User: The target is an antitoxin from Thermotogae, possibly just one domain of it, and the binder is a 93-residue minibinder.

Target sequence: MDLSRVSFYSLADAKARFSQVVEEAKTKDVVVTKNGVPAVAVIDYEKYKKLMEFMDEILDTYLLDIGNVEKYLELKRYFEFNDSQEV

Starting binder: SEEERREVSRLLTKAMVQLMLYAADRDPEALEKFVEYYEEAMAYEEVLEGIPYDEEALEAAVRRLEAGEKPSEGVDILIIMLRMFDILQALSQ

Here is the predicted structure of the unmutated complex.
Amino acid sequence: MDLSRVSFYSLADAKARFSQVVEEAKTKDVVVTKNGVPAVAVIDYEKYKKLMEFMDEILDTYLLDIGNVEKYLELKRYFEFNDSQEV
Amino acid sequence: SEEERREVSRLLTKAMVQLMLYAADRDPEALEKFVEYYEEAMAYEEVLEGIPYDEEALEAAVRRLEAGEKPSEGVDILIIMLRMFDILQALSQ
Repeated sequence: MDLSRVSFYSLADAKARFSQVVEEAKTKDVVVTKNGVPAVAVIDYEKYKKLMEFMDEILDTYLLDIGNVEKYLELKRYFEFNDSQEV
Repeated sequence: SEEERREVSRLLTKAMVQLMLYAADRDPEALEKFVEYYEEAMAYEEVLEGIPYDEEALEAAVRRLEAGEKPSEGVDILIIMLRMFDILQALSQ
């Protein structure tokens, strides 16, 4: 069992130690559980932003080449790219 | 080789698109294709050997997702996206 690569916090523990949760998210996968079940992840903001930009970019490249406009639009809507990527 | 690095990048990019489709639709075919692209990319052991990424976190999340562990599914998808992105960023250098 590799516990050092993912940090799990119960909801109560995350509330009590939120500064620690934020700091750990910069270098680890951090997961908050509710009743023992993974509920949310805490992600470094800069990493999240770069990942979203990458995902938006590959959808433009890949799905346009394949020509399935309905699926492309569905993905853009699901990930909210049209709203978050407009300049 | 440079060709192998490009092939791993291509395969992981295709895997990412399939994972996005699965995240949006929970389409079983997208999950199957994700696993196929992921496994093919990760077979390039020499390319991956020099890349700093959390191999154990990535593999564990993929195995949980493939096994159909529903309670962790959303978190596993996110972990996989982040760890594959680490590899893709390293290959782009």

What is the site like?

Advisor: The target's helices present a hydrophobic surface, including L51, F54, M55, I58, L59, L75 and F79, alongside Y62, Y78 and charged K47, K50, K71 and E74. Its strands add V6, D29, V31, V37 and P38, with S4, R5 and I43 in loops. The binder engages mainly through helices 1 and 4. Every structure here is modeled, and every binding outcome is a prediction drawn from that model, not a measurement.

User: What does A23G/A57V/L82N/F85L do to the binder?

Advisor: The predicted effect is strongly negative, and the model cannot place the binder reliably. In helix 4, L82 originally lies against target I43, K47 and L51, and F85 against K50, L51 and F54. Polar asparagine and a smaller leucine plausibly cover that surface less well, while glycine may loosen helix 1.

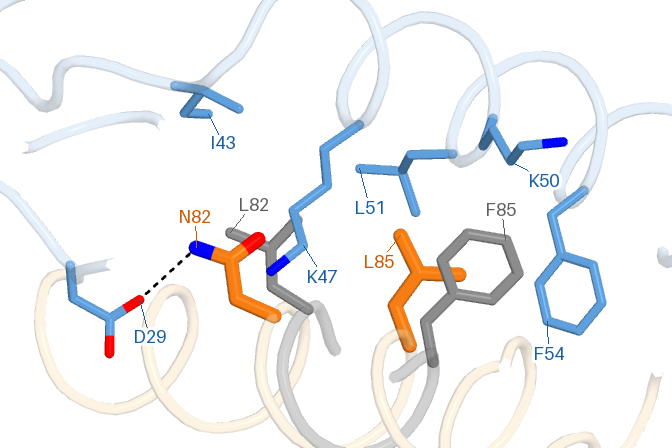
L82N and F85L near target I43, K47, L51 and F54, with old side chains gray, new ones orange and target residues blue. Throughout, dashed lines are the polar contacts of just the one model drawn; the text goes by what most predictions agree on, which may be fewer bonds.

User: How about E66K/P71E?

Advisor: Predicted binding is essentially unchanged, so the starting design remains the current lead. Binder position 66, in helix 3, has no lasting target contact with either charge. Loop position 71 only grazes target V37 and P38 as proline or glutamate.

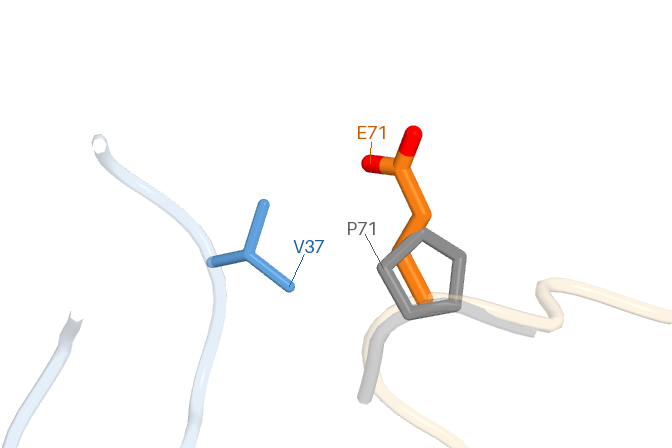
P71E beside target V37.

User: And S72H/V75Q/M81Q/F85N?

Advisor: This design is much less likely to bind, by the model, and has no dependable pose. Binder S72 starts against target P38, V75 against V31 and P38, and M81 against L51 and M55. Replacing V75, M81 and F85 with polar amides probably strips helix 4 of much of its hydrophobic face.

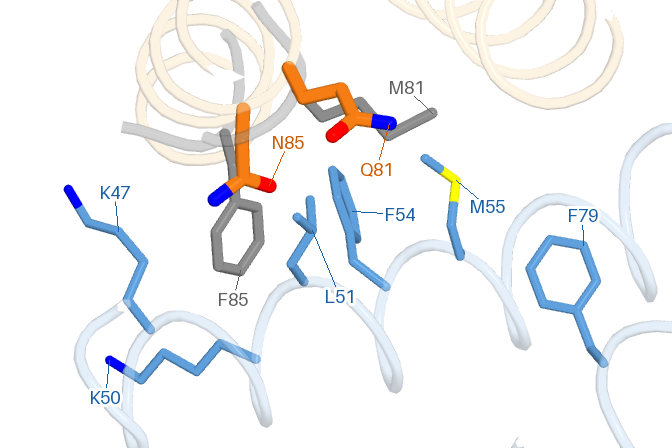
F85N and M81Q near target L51, F54 and M55.

User: What happens with D54N/E56L/A57L/L82W?

Advisor: The calculation strongly disfavors it and settles on no clear arrangement. Binder D54 originally meets target R5, while E56 and A57 in helix 3 have no stable contacts. Tryptophan may be too bulky for the space L82 occupies by target I43 and L51, but its effect is not isolated.

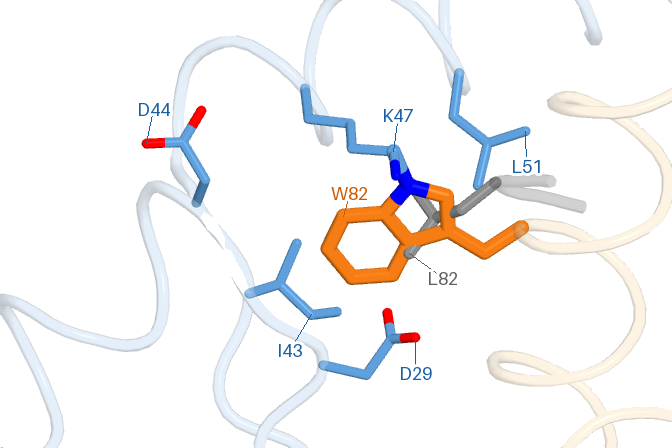
L82W near target I43, K47 and L51.

User: What about M20E/L78E/I79L/F85R?

Advisor: It is a far poorer predicted binder, with an uncertain pose. In the current lead, binder M20 in helix 1 nestles against target M55, L59 and F79, and L78 rests on I43. Charges at these positions and at 85 would be costly to bury, a likelier explanation than the conservative I79L.

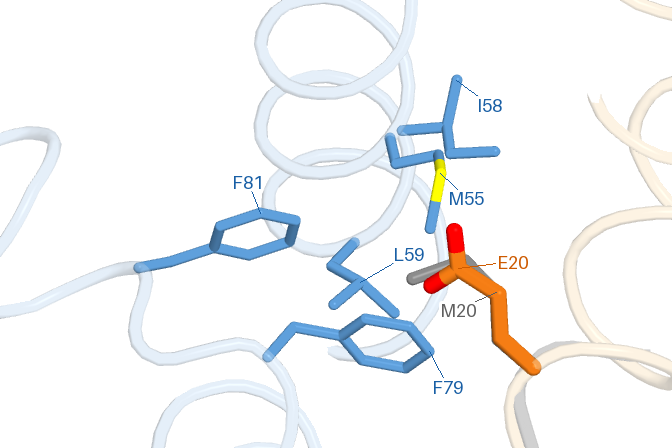
M20E, overlaid on the earlier design's pose, near target M55, L59 and F79.

User: How does A24M/D54Y/F85D/D86W fare?

Advisor: Predicted binding is much weaker, and no trustworthy complex emerges. Binder A24 starts against target Y78, and D86 forms a salt bridge with K47. Tryptophan cannot keep that charge pair, and aspartate at 85 puts a charge where an aromatic ring meets target L51 and F54. Both could contribute.

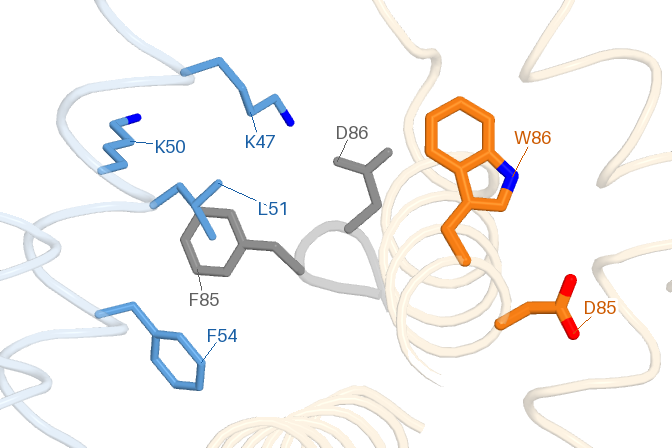
F85D and D86W, overlaid on the earlier design's pose, near target K47, L51 and F54.

User: And A23I/E56W/V75Y/R83Y?

Advisor: The model finds it much less likely to bind and leaves its position unresolved. Tyrosine removes the salt bridge from binder R83 to target D29, and at 75 it may crowd V31 and P38. Binder A23 hydrogen-bonds to target Y78 through the backbone, which a larger side chain could disturb indirectly.

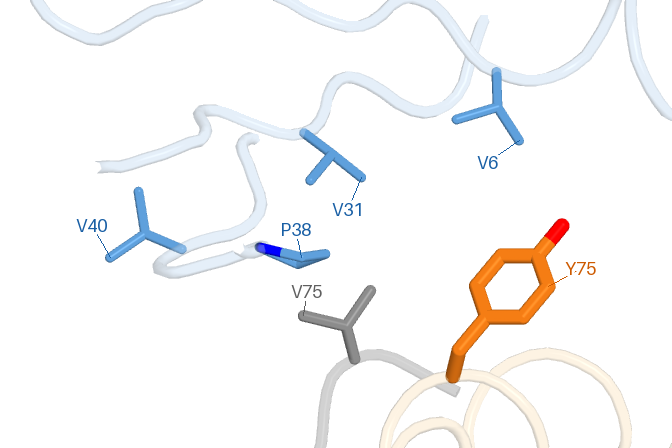
V75Y near target V6, V31, P38 and V40.

User: What does L21F/D25T/D54S/P71E give?

Advisor: The predicted effect is negative. Binder F21 keeps leucine's contacts with target K71 and L75, S54 gains a hydrogen bond to the S4 backbone, and E71 has no persistent contact. T25 loses aspartate's salt bridge to target K71. That loss may outweigh both the new bond and the relief of repulsion from target E74.

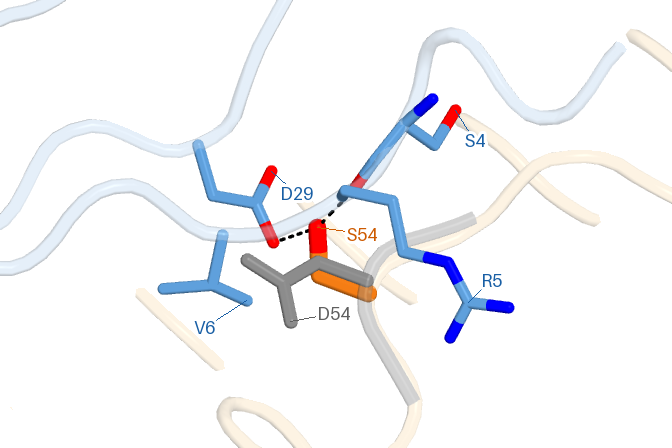
D54S near target S4, R5 and V6, with the old binder overlaid on the new pose.

User: What about L82W/F85D?

Advisor: This pair is heavily disfavored by the calculation, with no credible docking. Both original binder residues touch target L51, so added bulk and a new charge arrive on the same hydrophobic patch. Changing these helix 4 positions is enough to upset the prediction, though their shares cannot be separated.

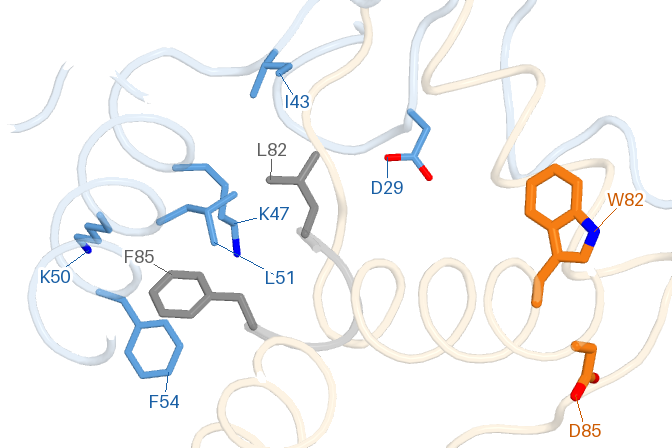
L82W and F85D, overlaid on the earlier design's pose, near target I43, L51 and F54.

User: How about V17E/E56N/A57E/I79V?

Advisor: Predicted binding weakens greatly. Binder E17 still lies against target I58 and Y62, where a charge probably fits less well than valine. E57 gains hydrogen bonds to the backbone of target R5 and V6, but binder D54, S72 and L78 lose their contacts with R5, P38 and I43, respectively.

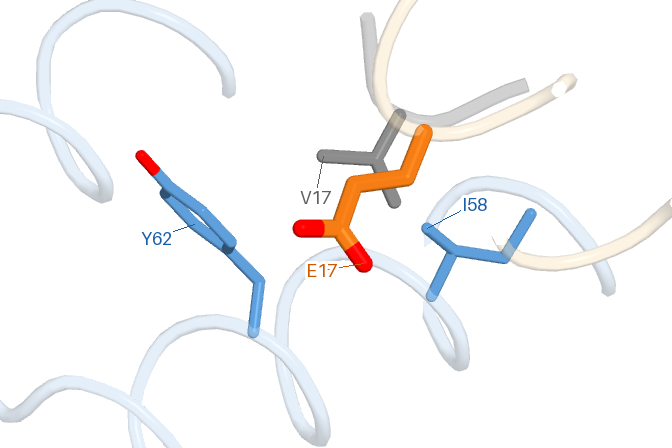
V17E beside target I58 and Y62.

User: And K14L/A23F/I79V/L82V?

Advisor: The result is a much poorer predicted binder that the model cannot position with confidence. Binder K14 originally leans on target Y62, and I79 skims D29. Phenylalanine at 23 may crowd the approach to target Y78, while valine at 82 may fall short of I43 and L51.

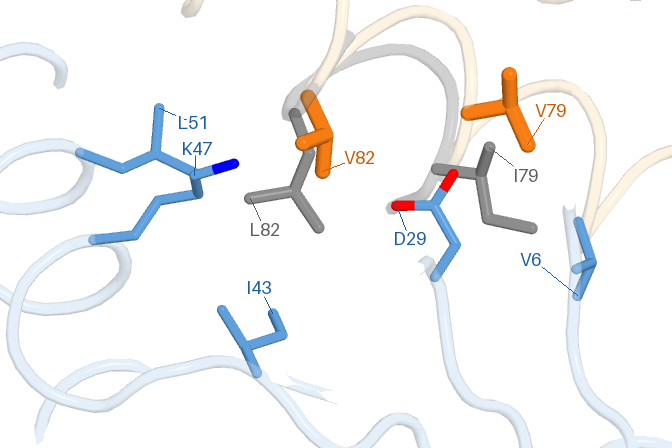
L82V and I79V near target D29, I43 and L51.

User: What happens with V17L/L21I/D54S/L88S?

Advisor: This design is more likely to bind, by the model, and becomes the current lead, carrying all these mutations forward. Binder L17 keeps target I58 and Y62, perhaps filling the space better than valine. I21 retains target L75 but loses K71, S54 only brushes R5, and S88 still meets F54. These contacts do not clearly explain the gain.

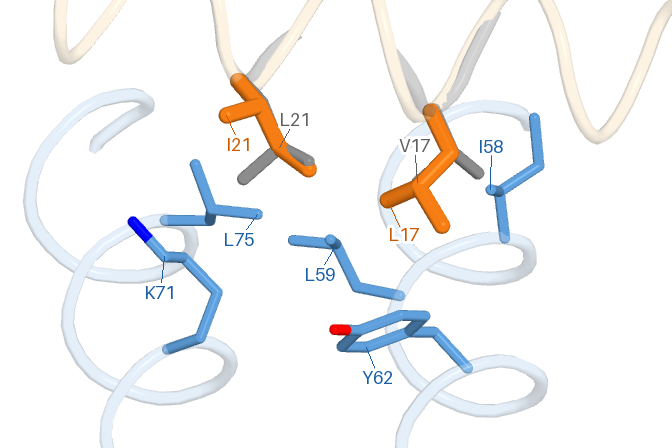
V17L and L21I near target I58, Y62, K71 and L75.

User: On that design, what does L17M/F85I do?

Advisor: The predicted effect is sharply negative, although both binder positions keep their target partners. Elsewhere, binder Q89 gains target K50, but M16 loses M55, I21 loses L75 and M81 loses F79. The new shapes may shift how the helices sit, even though both side chains remain hydrophobic.

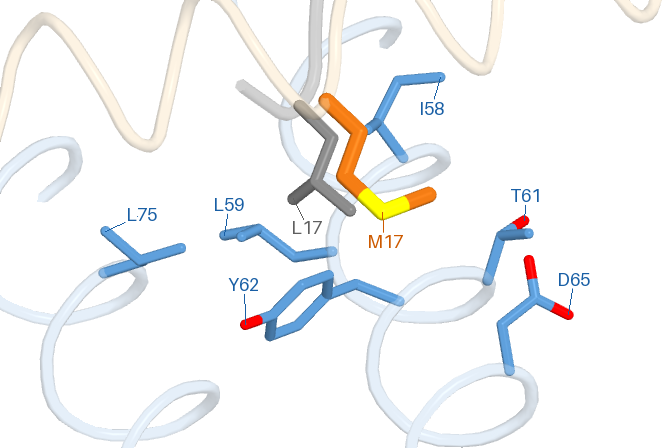
L17M near target I58, L59 and Y62.

User: How does T13F/A24K/V75I/L82N compare?

Advisor: It is a poorer predicted binder than the current lead. Binder F13 reaches target F54 and Y62 as well as I58, K24 adds a salt bridge to E74, and I75 keeps V31 and P38. N82 trades contacts with target K47 and L51 for a hydrogen bond to D29, while binder M16 loses M55 and M81 loses F79. The lost hydrophobic packing may outweigh the additions.

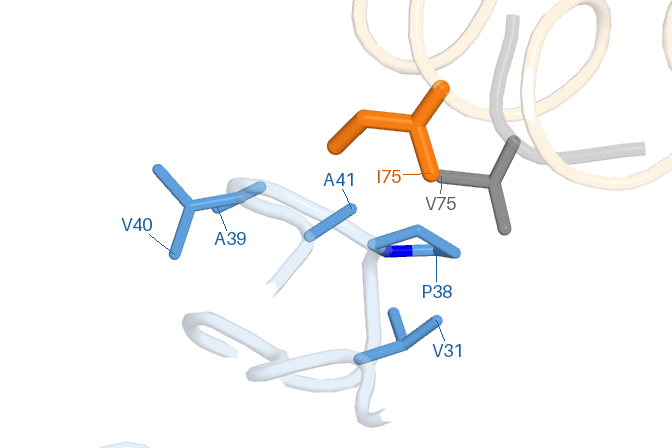
V75I near target V31, P38 and V40.

User: And V75R/D86E?

Advisor: The calculation disfavors it by a wide margin and yields no reliable pose. Arginine brings a long, charged side chain to valine's place by target V31 and P38. That seems the likelier problem, since glutamate at 86 could in principle still pair with target K47.

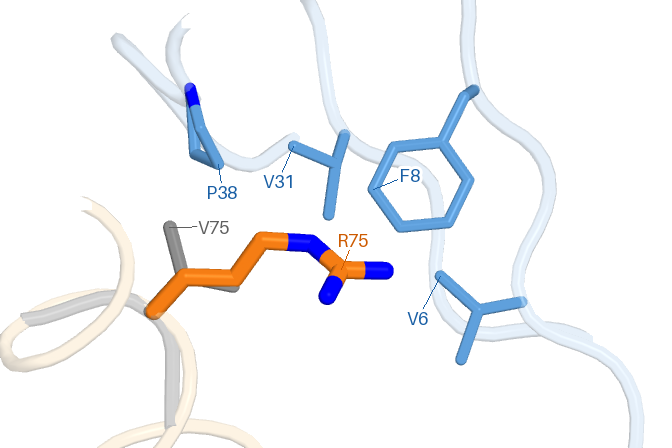
V75R, overlaid on the earlier design's pose, near target V6, F8, V31 and P38.

User: What about P71E/R83Q?

Advisor: Predicted binding is much stronger, and this becomes the current lead. Binder Q83 replaces the salt bridge to target D29 with a hydrogen bond, and no longer holds a positive charge near K47. E71 now rests against target V37. Binder P52 gains target R5, and S54 and A57 gain V6, while V75 loses V31. Since P71E changes little when paired with E66K, relief of repulsion by R83Q is a plausible cause, though it is never tried alone.

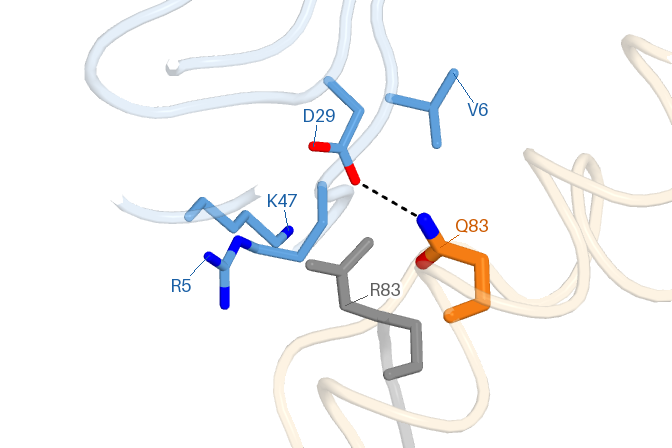
R83Q near target D29 and K47.

User: Which design is best overall?

Advisor: The one carrying V17L/L21I/D54S/P71E/R83Q/L88S. It is a far better predicted binder than the starting design, with a confidently modeled interface.

Final binder: SEEERREVSRLLTKAMLQLMIYAADRDPEALEKFVEYYEEAMAYEEVLEGIPYSEEALEAAVRRLEAGEKESEGVDILIIMLQMFDISQALSQ

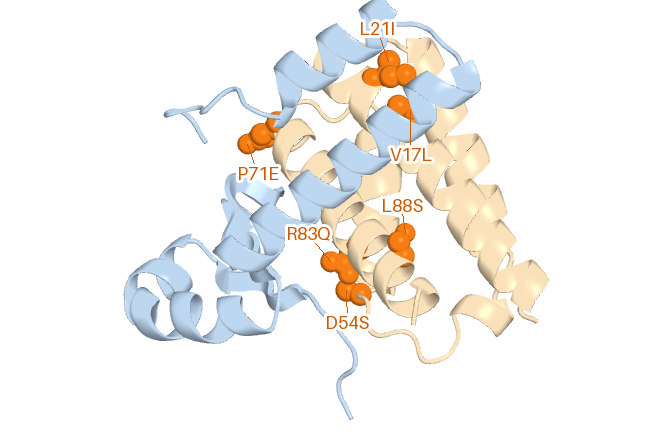
The final complex, with the target pale blue, the binder pale orange and side chains that differ from the start as orange spheres.

User: What does this target want from a binder?

Advisor: The predictions favor well-fitted hydrophobic side chains on both main helices. In binder helix 1, M16, L17, M20 and I21 cover the target surface running from F54 and M55 to L75 and F79, with small alanines at 23 and 24 beside Y78. In helix 4, V75 meets target P38, L78 meets I43, M81 and L82 meet L51, and F85 lies against L51 and F54.

Around that core, the favored design keeps salt bridges from binder D25 to target K71 and from D86 to K47. It also uses neutral hydrogen bonders: Q83 for target D29 and S54 for S4.

The predictions argue against charges at binder 17, 20, 75, 78 or 85, large side chains at 23, and replacing L82 or F85. These mutations all come in combinations, so the broad pattern is firmer than any verdict on a single residue.